A binder at this site has to satisfy charged and nonpolar groups close together. The target, a double-stranded RNA-binding domain of Drosophila maternal effect protein Staufen, presents lysines beside aromatic rings, along with loops whose exposed backbone needs hydrogen-bond partners.

Target sequence: TPMCLVNELARYNKITHQYRLTEERGPAHCKTFTVTLMLGDEEYSADGFKIKKAQHLAASKAIEETMY

Starting antibody Fv: VH: QVQLVESGGGVVRPGRSLRLSCAASGFTDDFNYSNWVRQAPGKGLEWVAYIELELNRKYYRDSVKGRFTISRDDSKNTLYLQMNSLRTEDTAVYYCARVFPRLDPKTGKPIFEEVWGLGTTVTVSS VL: DIVMTQSPLSLSVTPGEPASISCRSSQSLVDSQGYNFLDWYLQKPGHSPQLLIYLVSNRQSGVPDRFSGSGSGTEYTLKISRVEAEDVGVYYCMQADESSMTFGQGTKLEIK

Backbone model:
């Protein structure tokens, strides 16, 4: 999975990684969550109705775009 | 289809406790929001408690704060309402309502679907 | 606390004719992000409530297009363009904020 790949990439490169919930938008019963992956000095953000799906999407962006 | 079945209602004296359960049957889904809503005999709908499941945020109507607790057991896909210090004004049919995302087949975008149970009756009388 | 007031409380309609139900809030339902938290529910006789309209004007899946919602601020309206026998029941508006939900007192719709 992309999240597993990010974890392996971070361990190999000896950098930290962390997912943060950076924004909540919408009404209380229809919220969209924005998750930002901090991968070393890089950041990748994505949205979703489920925090796990937003994390997955942020990780997918990182795998495609990371310099590490 | 997702179906919700409430249980745990009954007749009790004031000051006693009951625990309501709301079990999903047919399918296991990853709910985002869940509610307990009650309706006293011959009266309108009244929200009781609400849980936002992503961050485990719990909210209660003022008249039940400190007495009622909403919770869940994800391994059983079951929502609970623990009702302590019951009063006669808590007499009602209690409905479970749960919300989950699905893909809209027309647009391919996520939309929320809301499912209600049939209710369980709580009677608090001396 | 936000008070939700529905009118009329009872409505008798000839089949095929339109119906309109109003919901007024004691304060604006538009939140700090500009979202407008107003839903409409129908409880048919002997049944659990069902969601009809969410966020003022969006029909839930399976709800016929003869149902429409509108409004902003403190005034909201549910319209049924042609009432059918299956539309009988009690209609509720409902607002939600960050920590609570409030239903209106309900509007009973009957066929004349």

HC and LC mark the antibody's heavy and light chains, each numbered sequentially. All structures and effects on binding here are computed, not measured. Each design is built on, and compared with, the best so far, called the reference.

## Design 1

Q: What consequence does HC R102K + LC A96F have for predicted binding?

A: Essentially none, so the reference stays. In CDR-L3, LC A96 only grazes target H29, whereas phenylalanine rests against target P27 and A28. HC 102 makes no steady contact either way. Hydrogen bonds from HC Y33 and LC D39 disappear, perhaps offsetting the added packing.

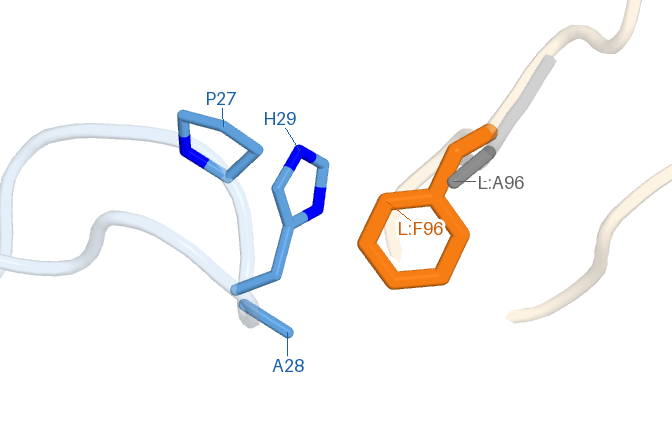
LC A96F beside target P27, A28 and H29, with the old side chain gray, the new one orange and target residues blue. In every panel, a dashed line is a polar contact in that particular model; only those that persist from model to model count as bonds in the text.

## Design 2

Q: Suppose someone swaps in LC Q33E + Y35L. Is that a predicted upgrade?

A: No, more of a wash. In CDR-L1, glutamate loses the glutamine's hydrogen bond to the target E24 backbone. Leucine keeps the tyrosine's contact with target G26 and adds P27, suggesting that a ring is optional here. Neither mutation is kept.

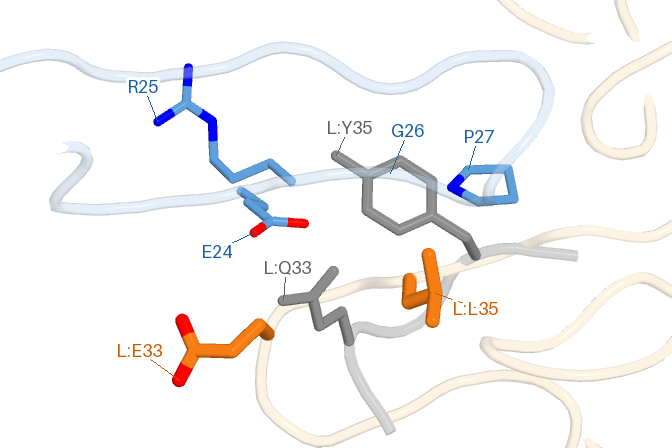
LC Q33E and Y35L beside target E24, R25, G26 and P27.

## Design 3

Q: Does HC R57Y + LC Y35K weaken or strengthen modelled binding?

A: It weakens it, and the reference stands. HC R57 in CDR-H2 forms a salt bridge with target E24, which tyrosine cannot reproduce. Lysine adds charge where LC Y35 lies against target G26. Either could hurt, but the variant has no reliable structure to show which.

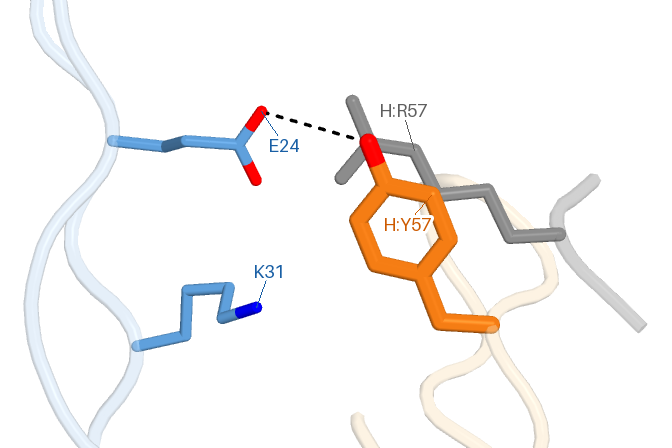
HC R57Y with target E24 and K31.

## Design 4

Q: Would dropping HC E54Q + LC Q33Y from the panel mean missing a better predicted binder?

A: No, drop it; computed binding probably declines. HC E54 pairs with target K50, contacts F33 and hydrogen-bonds to the I51 backbone. Glutamine removes its charge, while tyrosine replaces the LC amide bonded to the target E24 backbone. Lost charge pairing is a plausible cause, though the new geometry is uncertain.

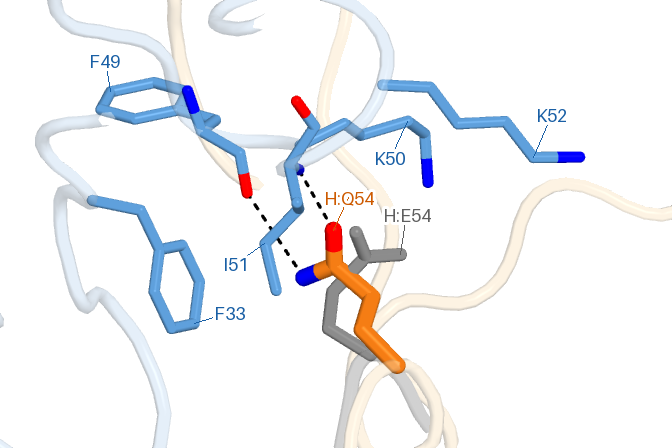
HC E54Q with target F33, K50, I51 and their neighbors.

## Design 5

Q: Is HC F31G + LC E98Q expected to bind the target worse?

A: No, about equally, so it is set aside. HC 31 in CDR-H1 bonds to target K50 through its backbone, which glycine preserves. LC E98 has no steady contact, while glutamine hydrogen-bonds to target K31 and the G26 backbone. HC Y33 loses its bond to target K31, possibly cancelling the gains.

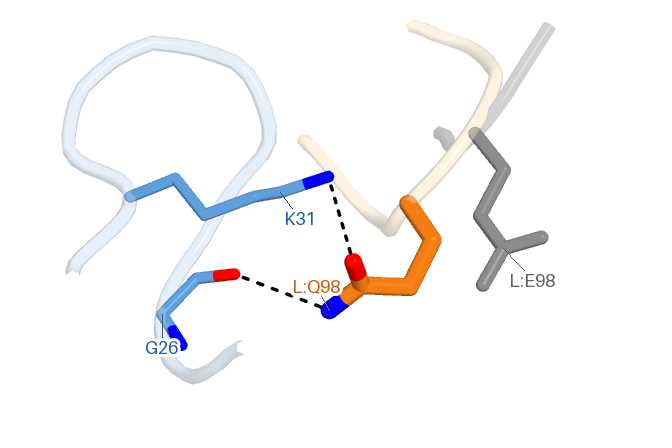
LC E98Q with target G26 and K31.

## Design 6

Q: Is predicted binding diminished in HC F112I + LC M101R?

A: No; it is enhanced, and this becomes the reference. In CDR-H3, isoleucine keeps the phenylalanine's contact with target C30 but leaves F49, which HC L103 now meets. LC 101, previously without a steady partner, brushes target H29 as arginine. HC Y33 gains target C30, and LC L55 gains target H29. The smaller HC side chain may let this loop settle more snugly, but neither mutation is tested alone.

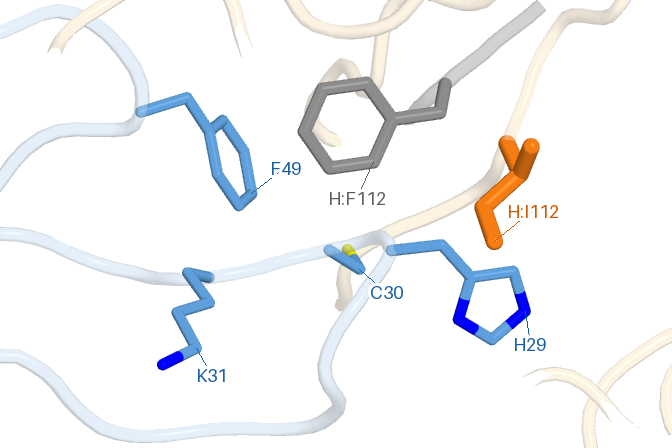
HC F112I with target H29, C30, K31 and F49.

## Design 7

Q: What does HC F31G + LC A96F do to computed binding?

A: It leaves it about unchanged, and the reference holds. Glycine again keeps the backbone bond to target K50. LC 96 goes from grazing target A28 to covering A28 and H29, yet this extra contact brings the pair no clear benefit.

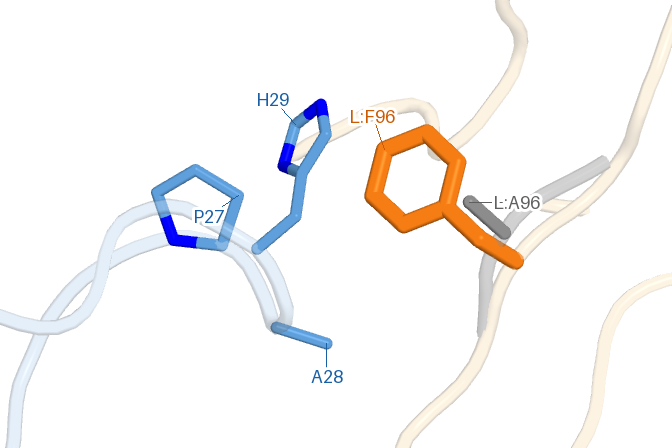
LC A96F with target P27, A28 and H29.

## Design 8

Q: Would swapping in HC V99I + R102K upgrade predicted binding?

A: No, it is a downgrade and is discarded. In CDR-H3, isoleucine presses on target H29, which valine only skims, and lysine loses the arginine's faint contact with target F49. HC Y33 shifts from target C30 toward K31 and F33. Since HC R102K is tolerated in design 1, crowding by isoleucine is the likelier, though unproven, cause.

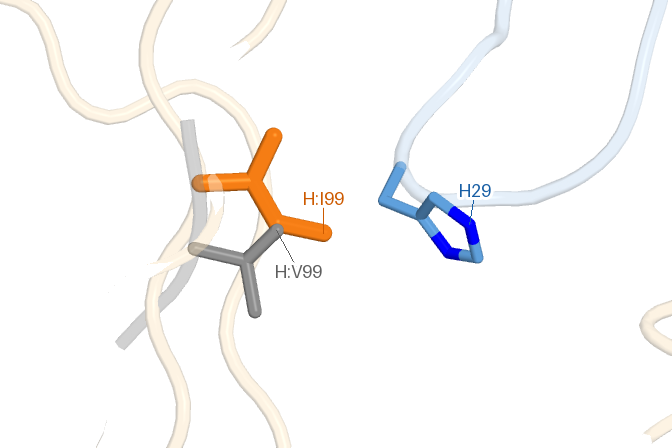
HC V99I with target H29.

## Design 9

Q: Is HC N32Y + L55R predicted to weaken or strengthen binding?

A: To weaken it greatly, so the reference stays. HC N32 hydrogen-bonds to the target F49 backbone, and HC L55 sits on a nonpolar patch of target L21, F33 and I51. A bulky ring may not fit the first site, and a charge may suit the second poorly. No dependable structure emerges to settle this.

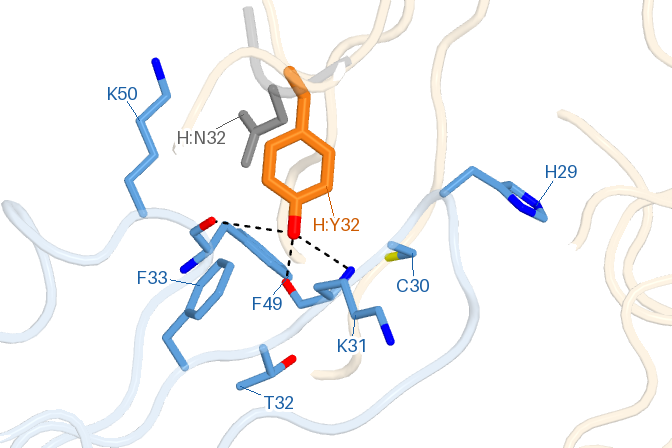
HC N32Y with target H29 through F33, F49 and K50.

## Design 10

Q: If HC R102Y + LC Q33E is left off the panel, is a better predicted binder lost?

A: No, it is expected to bind about the same and is not kept. Tyrosine, like arginine, scarcely reaches target F49. Glutamate retains the glutamine's bond to the target G26 backbone, while its packing moves from G26 to R25. Both replacements seem to do much the same job as before.

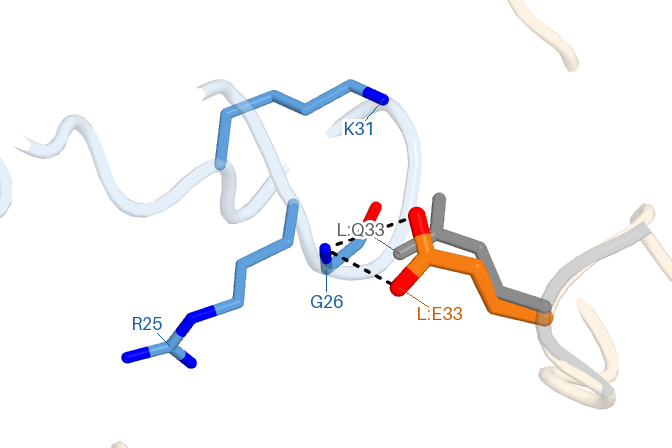
LC Q33E with target R25, G26 and K31.

## Design 11

Q: Is HC L55K + LC L55Y predicted to bind worse?

A: Yes, worse, and both leucines stay. The HC lysine keeps target L21 and gains a salt bridge with E24, but gives up F33 and I51. In CDR-L2, tyrosine keeps target P27 and trades H29 for C30. The new ion pair may not repay the lost nonpolar packing, although the tyrosine could also contribute.

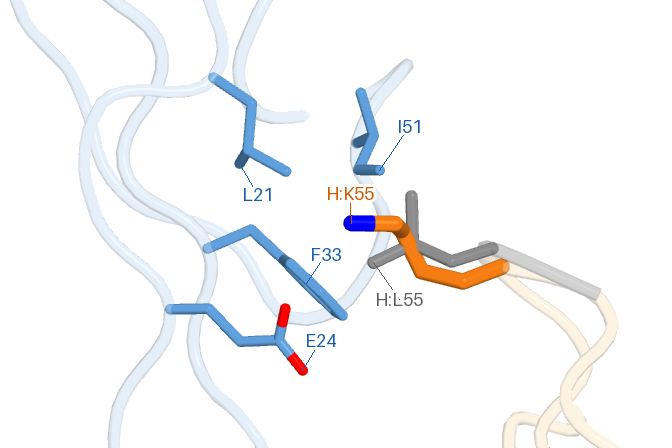
HC L55K with target L21, E24, F33 and I51.

## Design 12

Q: Is modelled binding diminished in HC Y33V + LC Y35N?

A: No, it is about level, leaving the reference in place. Valine retains only target H29, losing the tyrosine's packing on A28 and C30 and its bonds to the A28 and K31 backbone. Asparagine keeps target G26 but loses P27. The contacts do not explain why these losses cost so little.

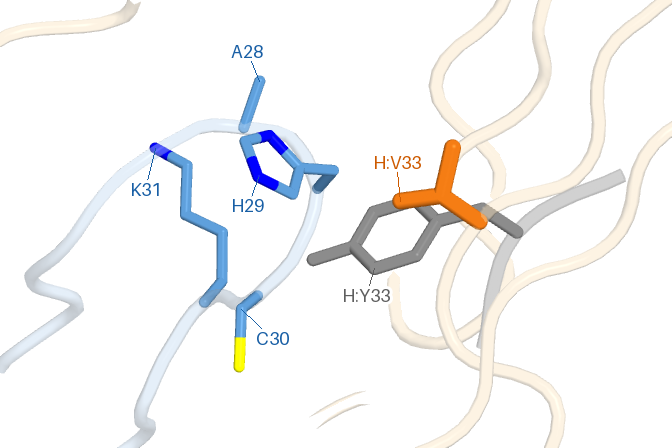
HC Y33V with target A28, H29, C30 and K31.

## Design 13

Q: What consequence does HC N32M + P101Y have for predicted binding?

A: It becomes weaker, and neither mutation is kept. Methionine lacks the amide with which HC N32 bonds to the target F49 backbone. Tyrosine replaces a compact, rigid proline lying against target C30 and F49. Either could spoil the fit, but the variant cannot be placed with confidence.

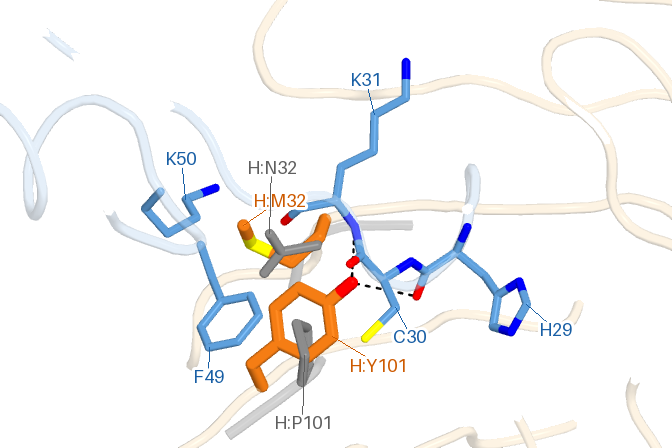
HC N32M and P101Y near target C30, F49 and K50.

## Design 14

Q: Suppose LC F37N + A96F is swapped in. Is that an upgrade for computed binding?

A: Yes, an upgrade, and it becomes the reference. LC F37 has no steady contact in the preceding reference, while asparagine lightly touches target P27. LC 96 goes from skimming target A28 to packing against H29. Because LC A96F brings no gain in two other pairings, the benefit may come from LC F37N or from the combination, perhaps by making room for the new ring.

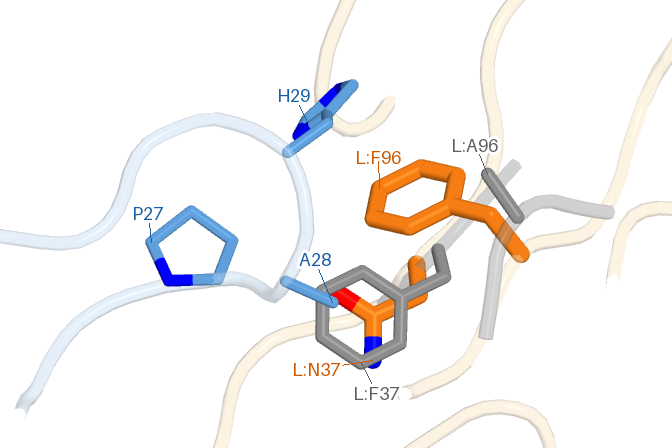
LC F37N and A96F with target P27, A28 and H29.

## Design 15

Q: Does HC F31G + L53D weaken or strengthen predicted binding?

A: It strengthens it, and both mutations are kept. In CDR-H2, aspartate forms a salt bridge with target K50 where leucine has no steady contact. Glycine preserves the backbone bond to that lysine. The gain comes despite HC N32 losing its hydrogen bond and the positive HC R98 lying near target K50. Earlier pairs containing HC F31G are neutral, which points to the aspartate without isolating it.

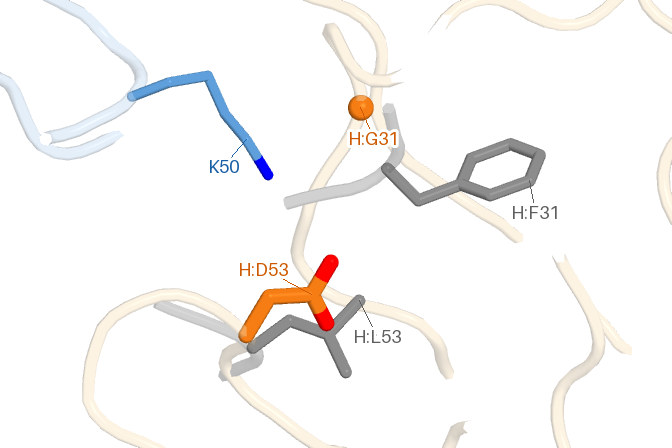
HC F31G and L53D with target K50.

## What the target wants

Design 15 is the best overall, carrying HC F31G + L53D + F112I and LC F37N + A96F + M101R. It is predicted to bind far better than the start, with moderate confidence in its modelled interface.

Final sequence: VH: QVQLVESGGGVVRPGRSLRLSCAASGFTDDGNYSNWVRQAPGKGLEWVAYIEDELNRKYYRDSVKGRFTISRDDSKNTLYLQMNSLRTEDTAVYYCARVFPRLDPKTGKPIIEEVWGLGTTVTVSS VL: DIVMTQSPLSLSVTPGEPASISCRSSQSLVDSQGYNNLDWYLQKPGHSPQLLIYLVSNRQSGVPDRFSGSGSGTEYTLKISRVEAEDVGVYYCMQFDESSRTFGQGTKLEIK

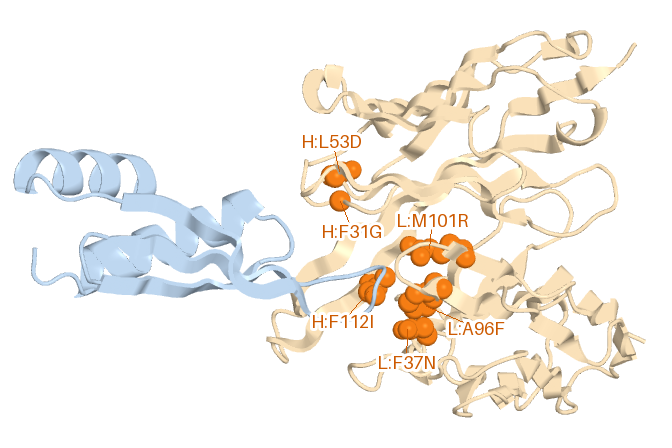
The final complex, with the target pale blue, the binder pale orange and side chains that differ from the start as orange spheres.

Since mutations come in pairs, preferences at single positions remain inferences. The predictions favor acidic side chains at HC 53 and 54 around target K50, leucine at HC 55 on target L21 and F33, and arginine at HC 57 opposite target E24. Around target C30 and F49, they favor nonpolar packing from HC P101, L103, P110 and I112. The target's P27 to H29 loop suits LC L55 and a phenylalanine at LC 96 accompanied by asparagine at LC 37.

HC 31 appears to need only its backbone, and HC 33 and LC 35 tolerate some smaller residues. The predictions disfavor designs that put positive charge at HC 55 or add bulk at HC 32, 99 or 101, and probably those that neutralize HC E54.